Scientist: The target is a bacterial GIY-YIG domain-containing protein: MIKEPKTSFSRWKPAALRDSTTSDDPLFPIPKGFDVSGIYLLARFKNKRERENNKDGQLHLNPNVVYIGESKEITRRLEGSRHEKIREYKKVFNDHSLKCLYFSECHVGWTTSDFQERDSARVRKAYLLYLESKLIWEFAKAYSTLPHLNRK

The starting design is an 89-residue minibinder: MKKEIKLKEILKNKKAKKIFKKAKKVIEKAYKKHGDGNLLYYLASLKYPDLTVRRVIDAWEEALDVLKNFKDEENYKKLKKLVKEFKKI

How does it sit?

Colleague: Binder helix 3 lies against the target's F28, P31, F34, V36 and H107. Helix 4 runs along the target's loops, forming salt bridges with R11, K13 and D25. All structures and binding changes here are computed, with no measurement to confirm them.

Scientist: Tell me whether Y42D affects binding.

Colleague: It seems to: predicted binding weakens. Y42, on binder helix 3, only grazes target S10, yet aspartate leaves no reliable pose. That light contact doesn't explain the loss.

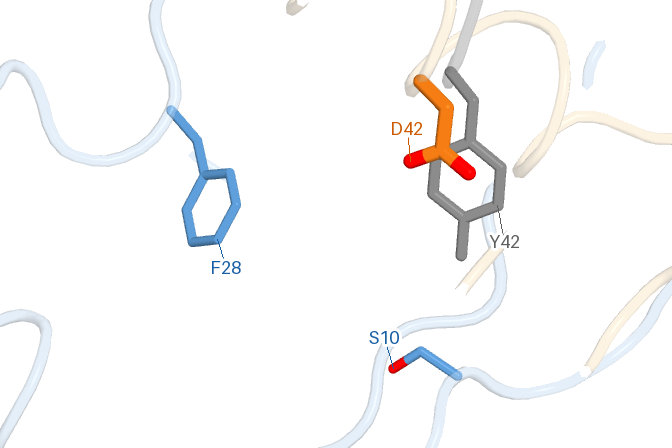
Y42D near target S10 and F28, with the old side chain gray, the new one orange and target residues blue. Throughout, dashed lines are the polar contacts of just the one model drawn; the discussion ignores those that don't recur across predictions.

Scientist: How would Y41L change the interaction?

Colleague: It is predicted to weaken it. Y41, on binder helix 3, rests against target F28, I30, V36 and H107 and hydrogen-bonds to F28's backbone. Leucine keeps only the packing with F28 and H107, and hydrogen bonds elsewhere to target H107 and D25 disappear. It probably fills this hydrophobic site less well than a ring.

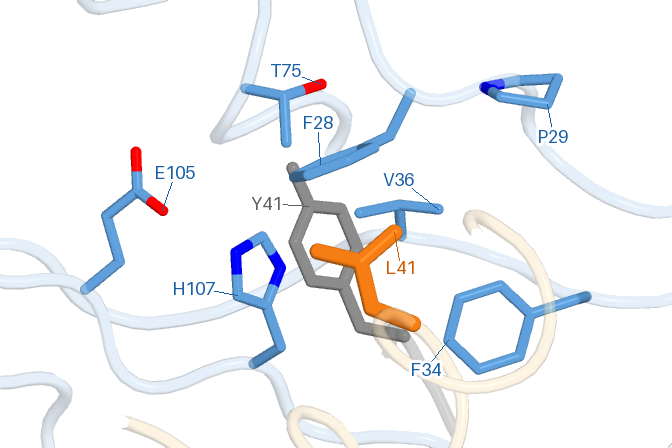
Y41L beside target F28, V36 and H107.

Scientist: What is the expected effect of N38R, L51M, D58F and E62T together?

Colleague: They are expected to diminish binding sharply, with no dependable pose. Binder N38, on helix 3, hydrogen-bonds to the backbone of target S8 and H107, while E62, on helix 4, pairs with target K13. Disturbing those may matter more than changing the lightly engaged L51 and D58, but this design cannot separate them.

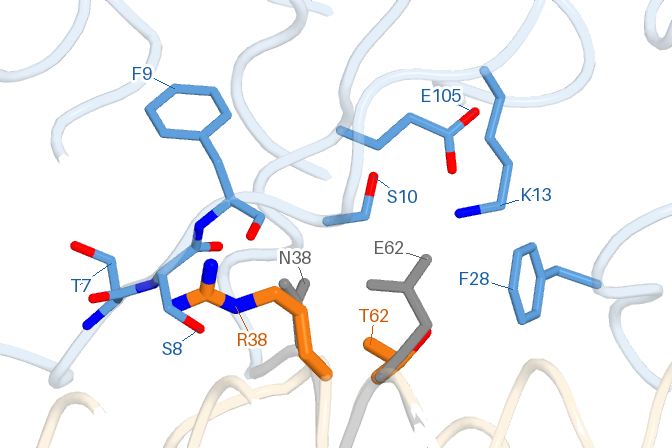
N38R and E62T laid onto the earlier pose, near target S8, S10 and K13.

Scientist: Does L40F affect binding?

Colleague: It seems to: predicted binding weakens greatly. L40, on binder helix 3, leans on target F34. With phenylalanine no convincing pose emerges, perhaps because the rigid ring lacks room.

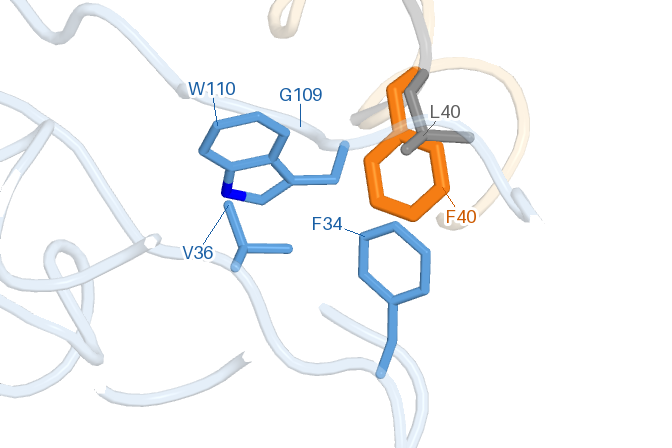
L40F laid onto the earlier pose, near target F34, V36 and W110.

Scientist: How would R55V change things?

Colleague: It would weaken modelled binding. R55, on binder helix 4, forms a salt bridge with target D25, hydrogen-bonds to the backbone of D25 and P26, and lies against L27. Valine has neither the reach nor the charge, which may be why the pose becomes uncertain.

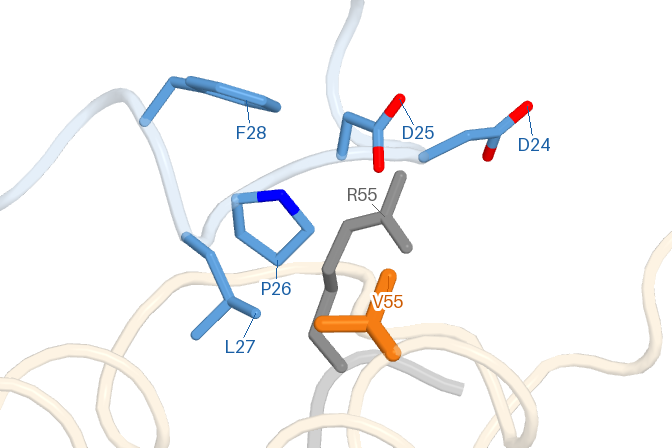
R55V beside target D25, P26 and L27.

Scientist: What should I expect from L40G, Y41F, Y48S and D58E combined?

Colleague: They are expected to enhance binding, so this design becomes the incumbent. Binder F41 lacks tyrosine's hydrogen bond but nestles against target P31, F34, V36 and H107, and binder N38 gains a hydrogen bond to target E105's backbone. G40 and S48 now only brush target F34 and P29, and E58 has no lasting contact. Shrinking position 40 might let the ring settle, but no single mutation can take the credit.

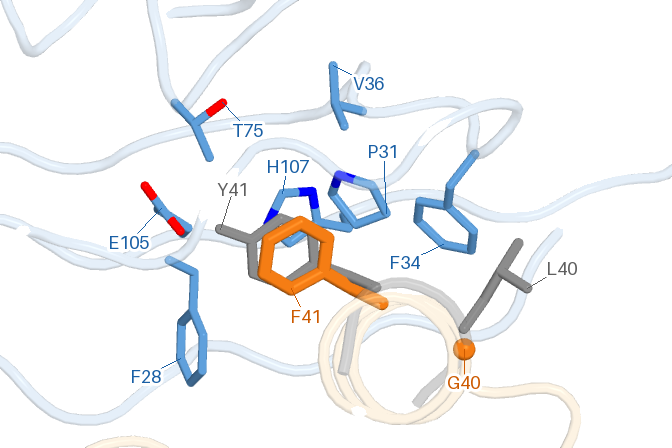
Y41F and L40G near target P31, F34, V36 and H107.

Scientist: Tell me whether F41W affects the new incumbent.

Colleague: It seems to: predicted binding falls steeply. The binder's phenylalanine fits among four target residues, whereas tryptophan yields no trustworthy pose. Its double ring may be too large.

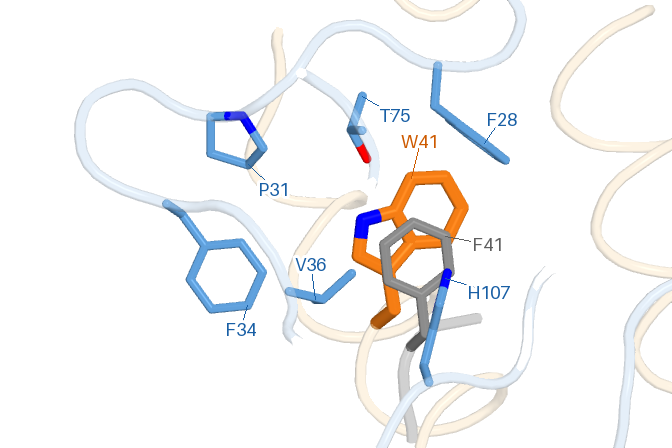
F41W among target P31, F34, V36 and H107.

Scientist: How would F41K change the interaction?

Colleague: It would greatly weaken it in the prediction, again without a reliable pose. Lysine replaces the binder's ring with a flexible, charged chain, probably costly to bury against target P31, F34 and V36.

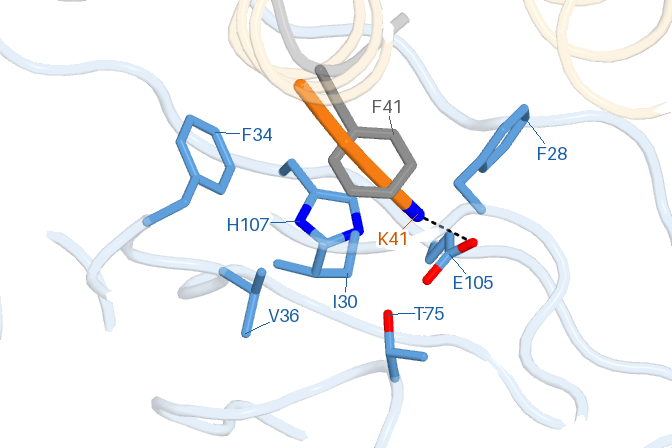
F41K near target F34, V36 and H107.

Scientist: What is the expected effect of A44L?

Colleague: It is expected to diminish binding. A44, on binder helix 3, sits against target P31 and F34. Leucine keeps F34 and reaches W110 but loses P31, while binder F41 loses both P31 and F34. The extra bulk seems to dislodge its neighbor.

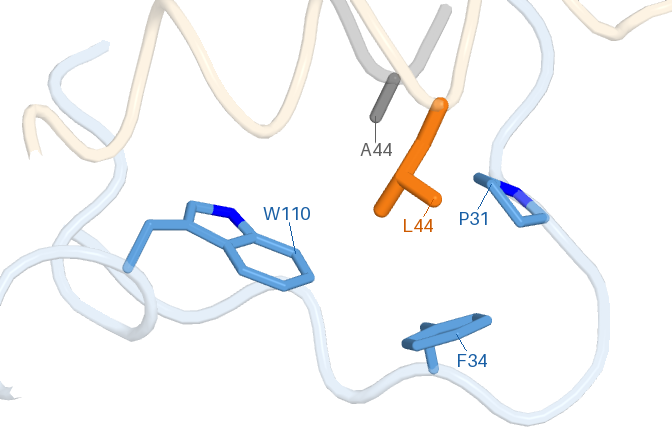
A44L beside target P31, F34 and W110.

Scientist: Does F70H make a difference?

Colleague: It seems to: predicted binding improves, and H70 is carried forward. In the incumbent, F70 on binder helix 4 merely skims target T7. Histidine settles against target K6, while binder D36 and R55 gain packing with target T7 and P26. A smaller, polar ring may suit this polar stretch.

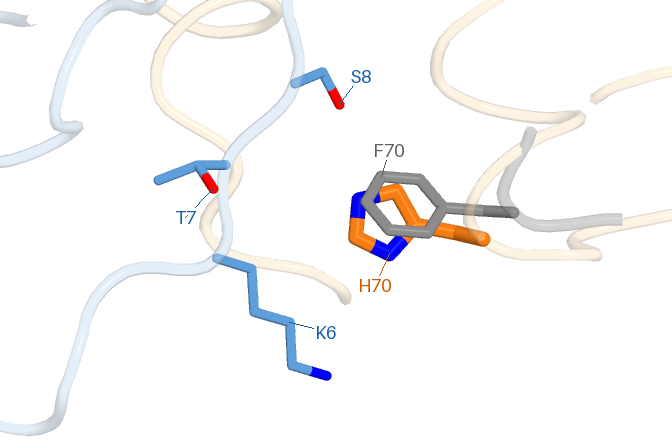
F70H near target K6, T7 and S8.

Scientist: How would F41A change binding?

Colleague: It is predicted to weaken it severely. Binder F41 now contacts target F28, P31, V36 and H107, and alanine gives no credible pose. A methyl group presumably leaves that space unfilled.

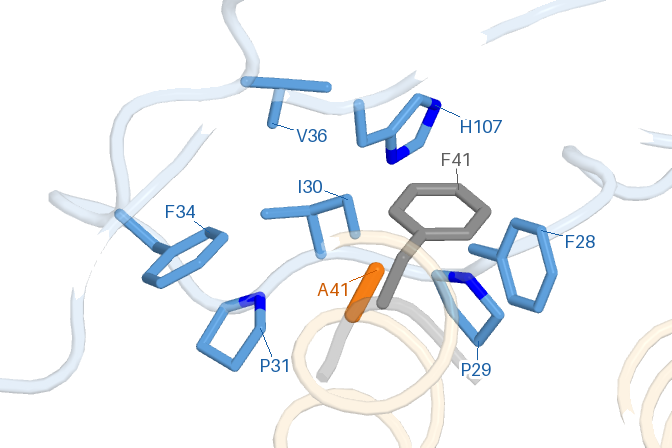
F41A near target F28, P31, V36 and H107.

Scientist: What do you expect from L51K?

Colleague: It is expected to diminish binding greatly. L51, in a binder loop, has no persistent contact, and lysine gains one with target P29. However, binder N38 loses its hydrogen bond to target E105, R55 its packing with target P26, and E61 its salt bridge to target R11. Why the effect spreads so far is unclear.

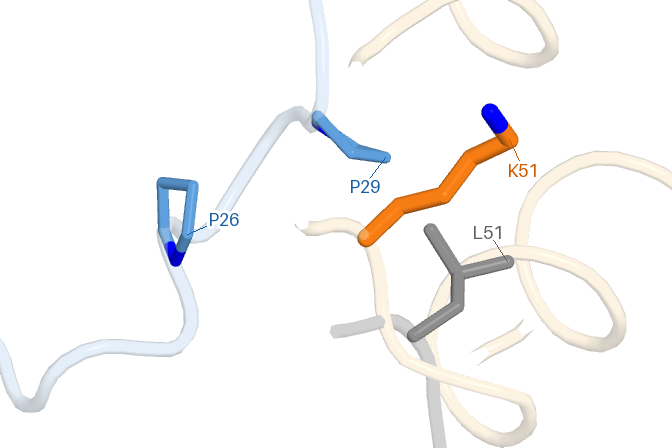
L51K beside target P26 and P29.

Scientist: Tell me whether E62W affects binding.

Colleague: It seems to: modelled binding weakens dramatically, with no secure pose. Binder E62 lies against target S10 and R11, hydrogen-bonds to R11's backbone and pairs with K13. Tryptophan removes the negative charge and adds bulk, probably a poor match for this basic loop.

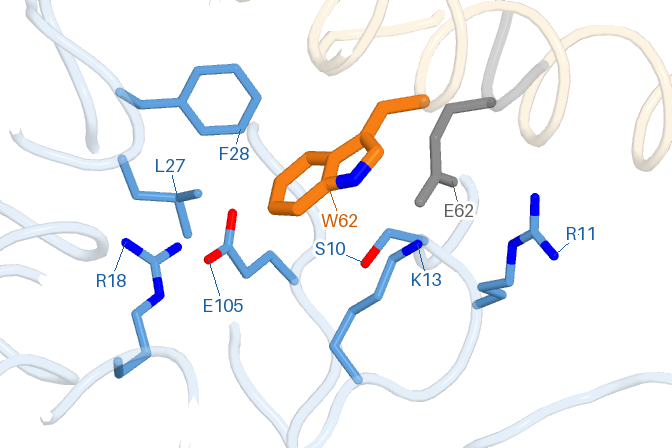
E62W near target S10, R11 and K13.

Scientist: How would N69L change the interaction?

Colleague: It would strengthen predicted binding, and it joins the incumbent. N69, on binder helix 4, hardly reaches target S8, while leucine rests against it. Binder H34 gains packing and a hydrogen bond with target K6, and binder N38 a hydrogen bond to S8, although R55 loses its packing with target P26. Leucine may help seat the target's N-terminal stretch.

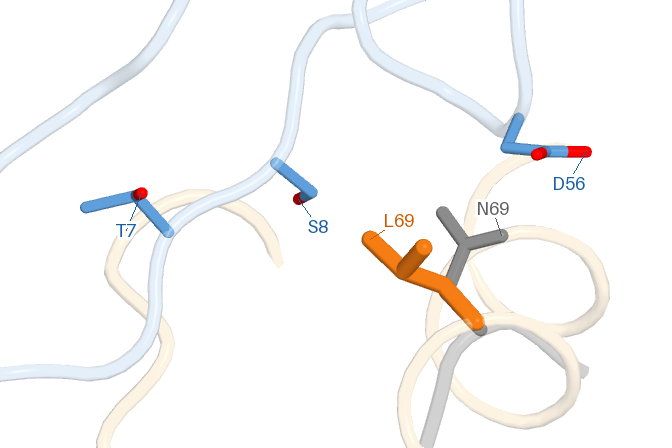
N69L near target T7 and S8.

Scientist: What is the expected effect of I10L, Y31E, L51I and V66A together?

Colleague: They are expected to diminish binding sharply. Binder positions 10 and 31, on helices 1 and 2, have no stable target contact either way, and position 66 only grazes target S8. Isoleucine loses the contact L51 now makes with target P29, and binder H34 and D36 lose hydrogen bonds to target K6 and S8. The binder's own packing may shift, but the cause is unresolved.

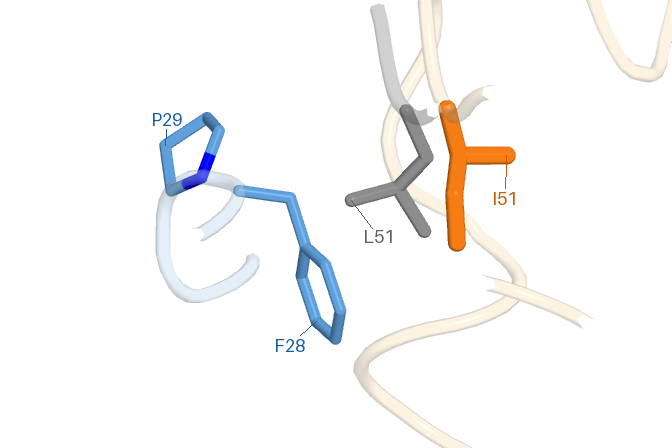
L51I beside target F28 and P29.

Scientist: Do the binder mutations K6R, R55F, E62Y and V66P affect binding?

Colleague: They seem to: predicted binding drops heavily. Binder F55 lies against target L27, F28 and P29, and Y62 against target R11, K13 and F28, but both positions lose their salt bridges and hydrogen bonds. Binder R6 loses a faint touch on target D24, and proline at 66 could distort helix 4. The new packing apparently cannot compensate, though the mutations aren't separable.

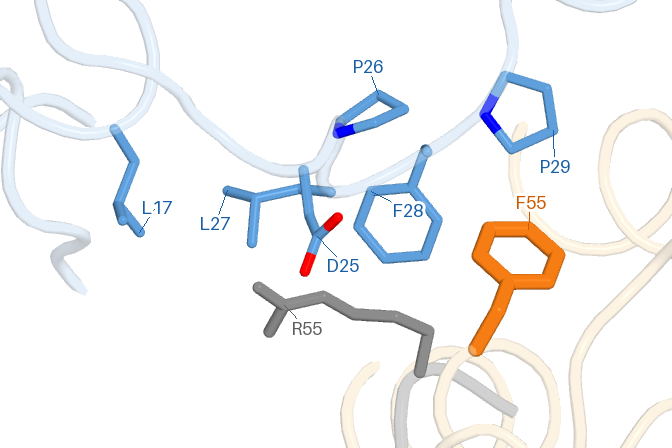
R55F near target D25, L27, F28 and P29.

Scientist: How would F41Y change the interaction?

Colleague: It likely wouldn't change predicted binding, so the incumbent keeps F41. Tyrosine retains target P31, F34 and H107 and hydrogen-bonds to target R18, but gives up F28 and V36, while binder L51 loses target P29. The gains and losses seem to cancel.

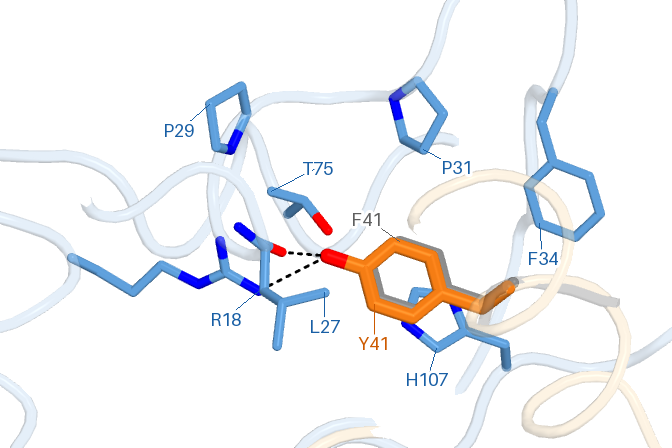
F41Y near target R18, P31, F34 and H107.

Scientist: Which design is best overall?

Colleague: The one carrying L40G, Y41F, Y48S, D58E, N69L and F70H. It is predicted to bind far better than the start, with a confidently modelled interface: MKKEIKLKEILKNKKAKKIFKKAKKVIEKAYKKHGDGNLGFYLASLKSPDLTVRRVIEAWEEALDVLKLHKDEENYKKLKKLVKEFKKI

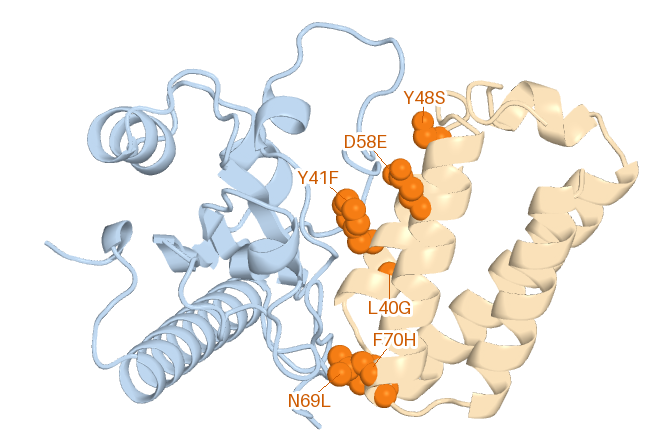
The final complex, with the target pale blue, the binder pale orange and side chains that differ from the start as orange spheres.

Scientist: So what does this target want from a binder?

Colleague: The predictions favor a single aromatic ring, phenylalanine or tyrosine, at binder position 41, facing the target's hydrophobic patch around P31 and F34. Leucine, alanine, lysine and tryptophan all fare worse there. Nearby, they favor keeping A44 small, retaining Y42 and avoiding phenylalanine at 40.

Along helix 4, they favor complementary charges: binder R54 and R55 opposite target D25, and binder E61, E62 and D65 opposite target R11 and K13. Hydrophobic replacements at 55 and 62 are disfavored, as is lysine at loop position 51.

Around target K6, T7 and S8, they favor leucine at binder position 69 and histidine at 70, alongside hydrogen bonds from binder H34, D36 and N38. An added contact is a poor trade in these predictions when it disturbs that polar network or the ring at 41.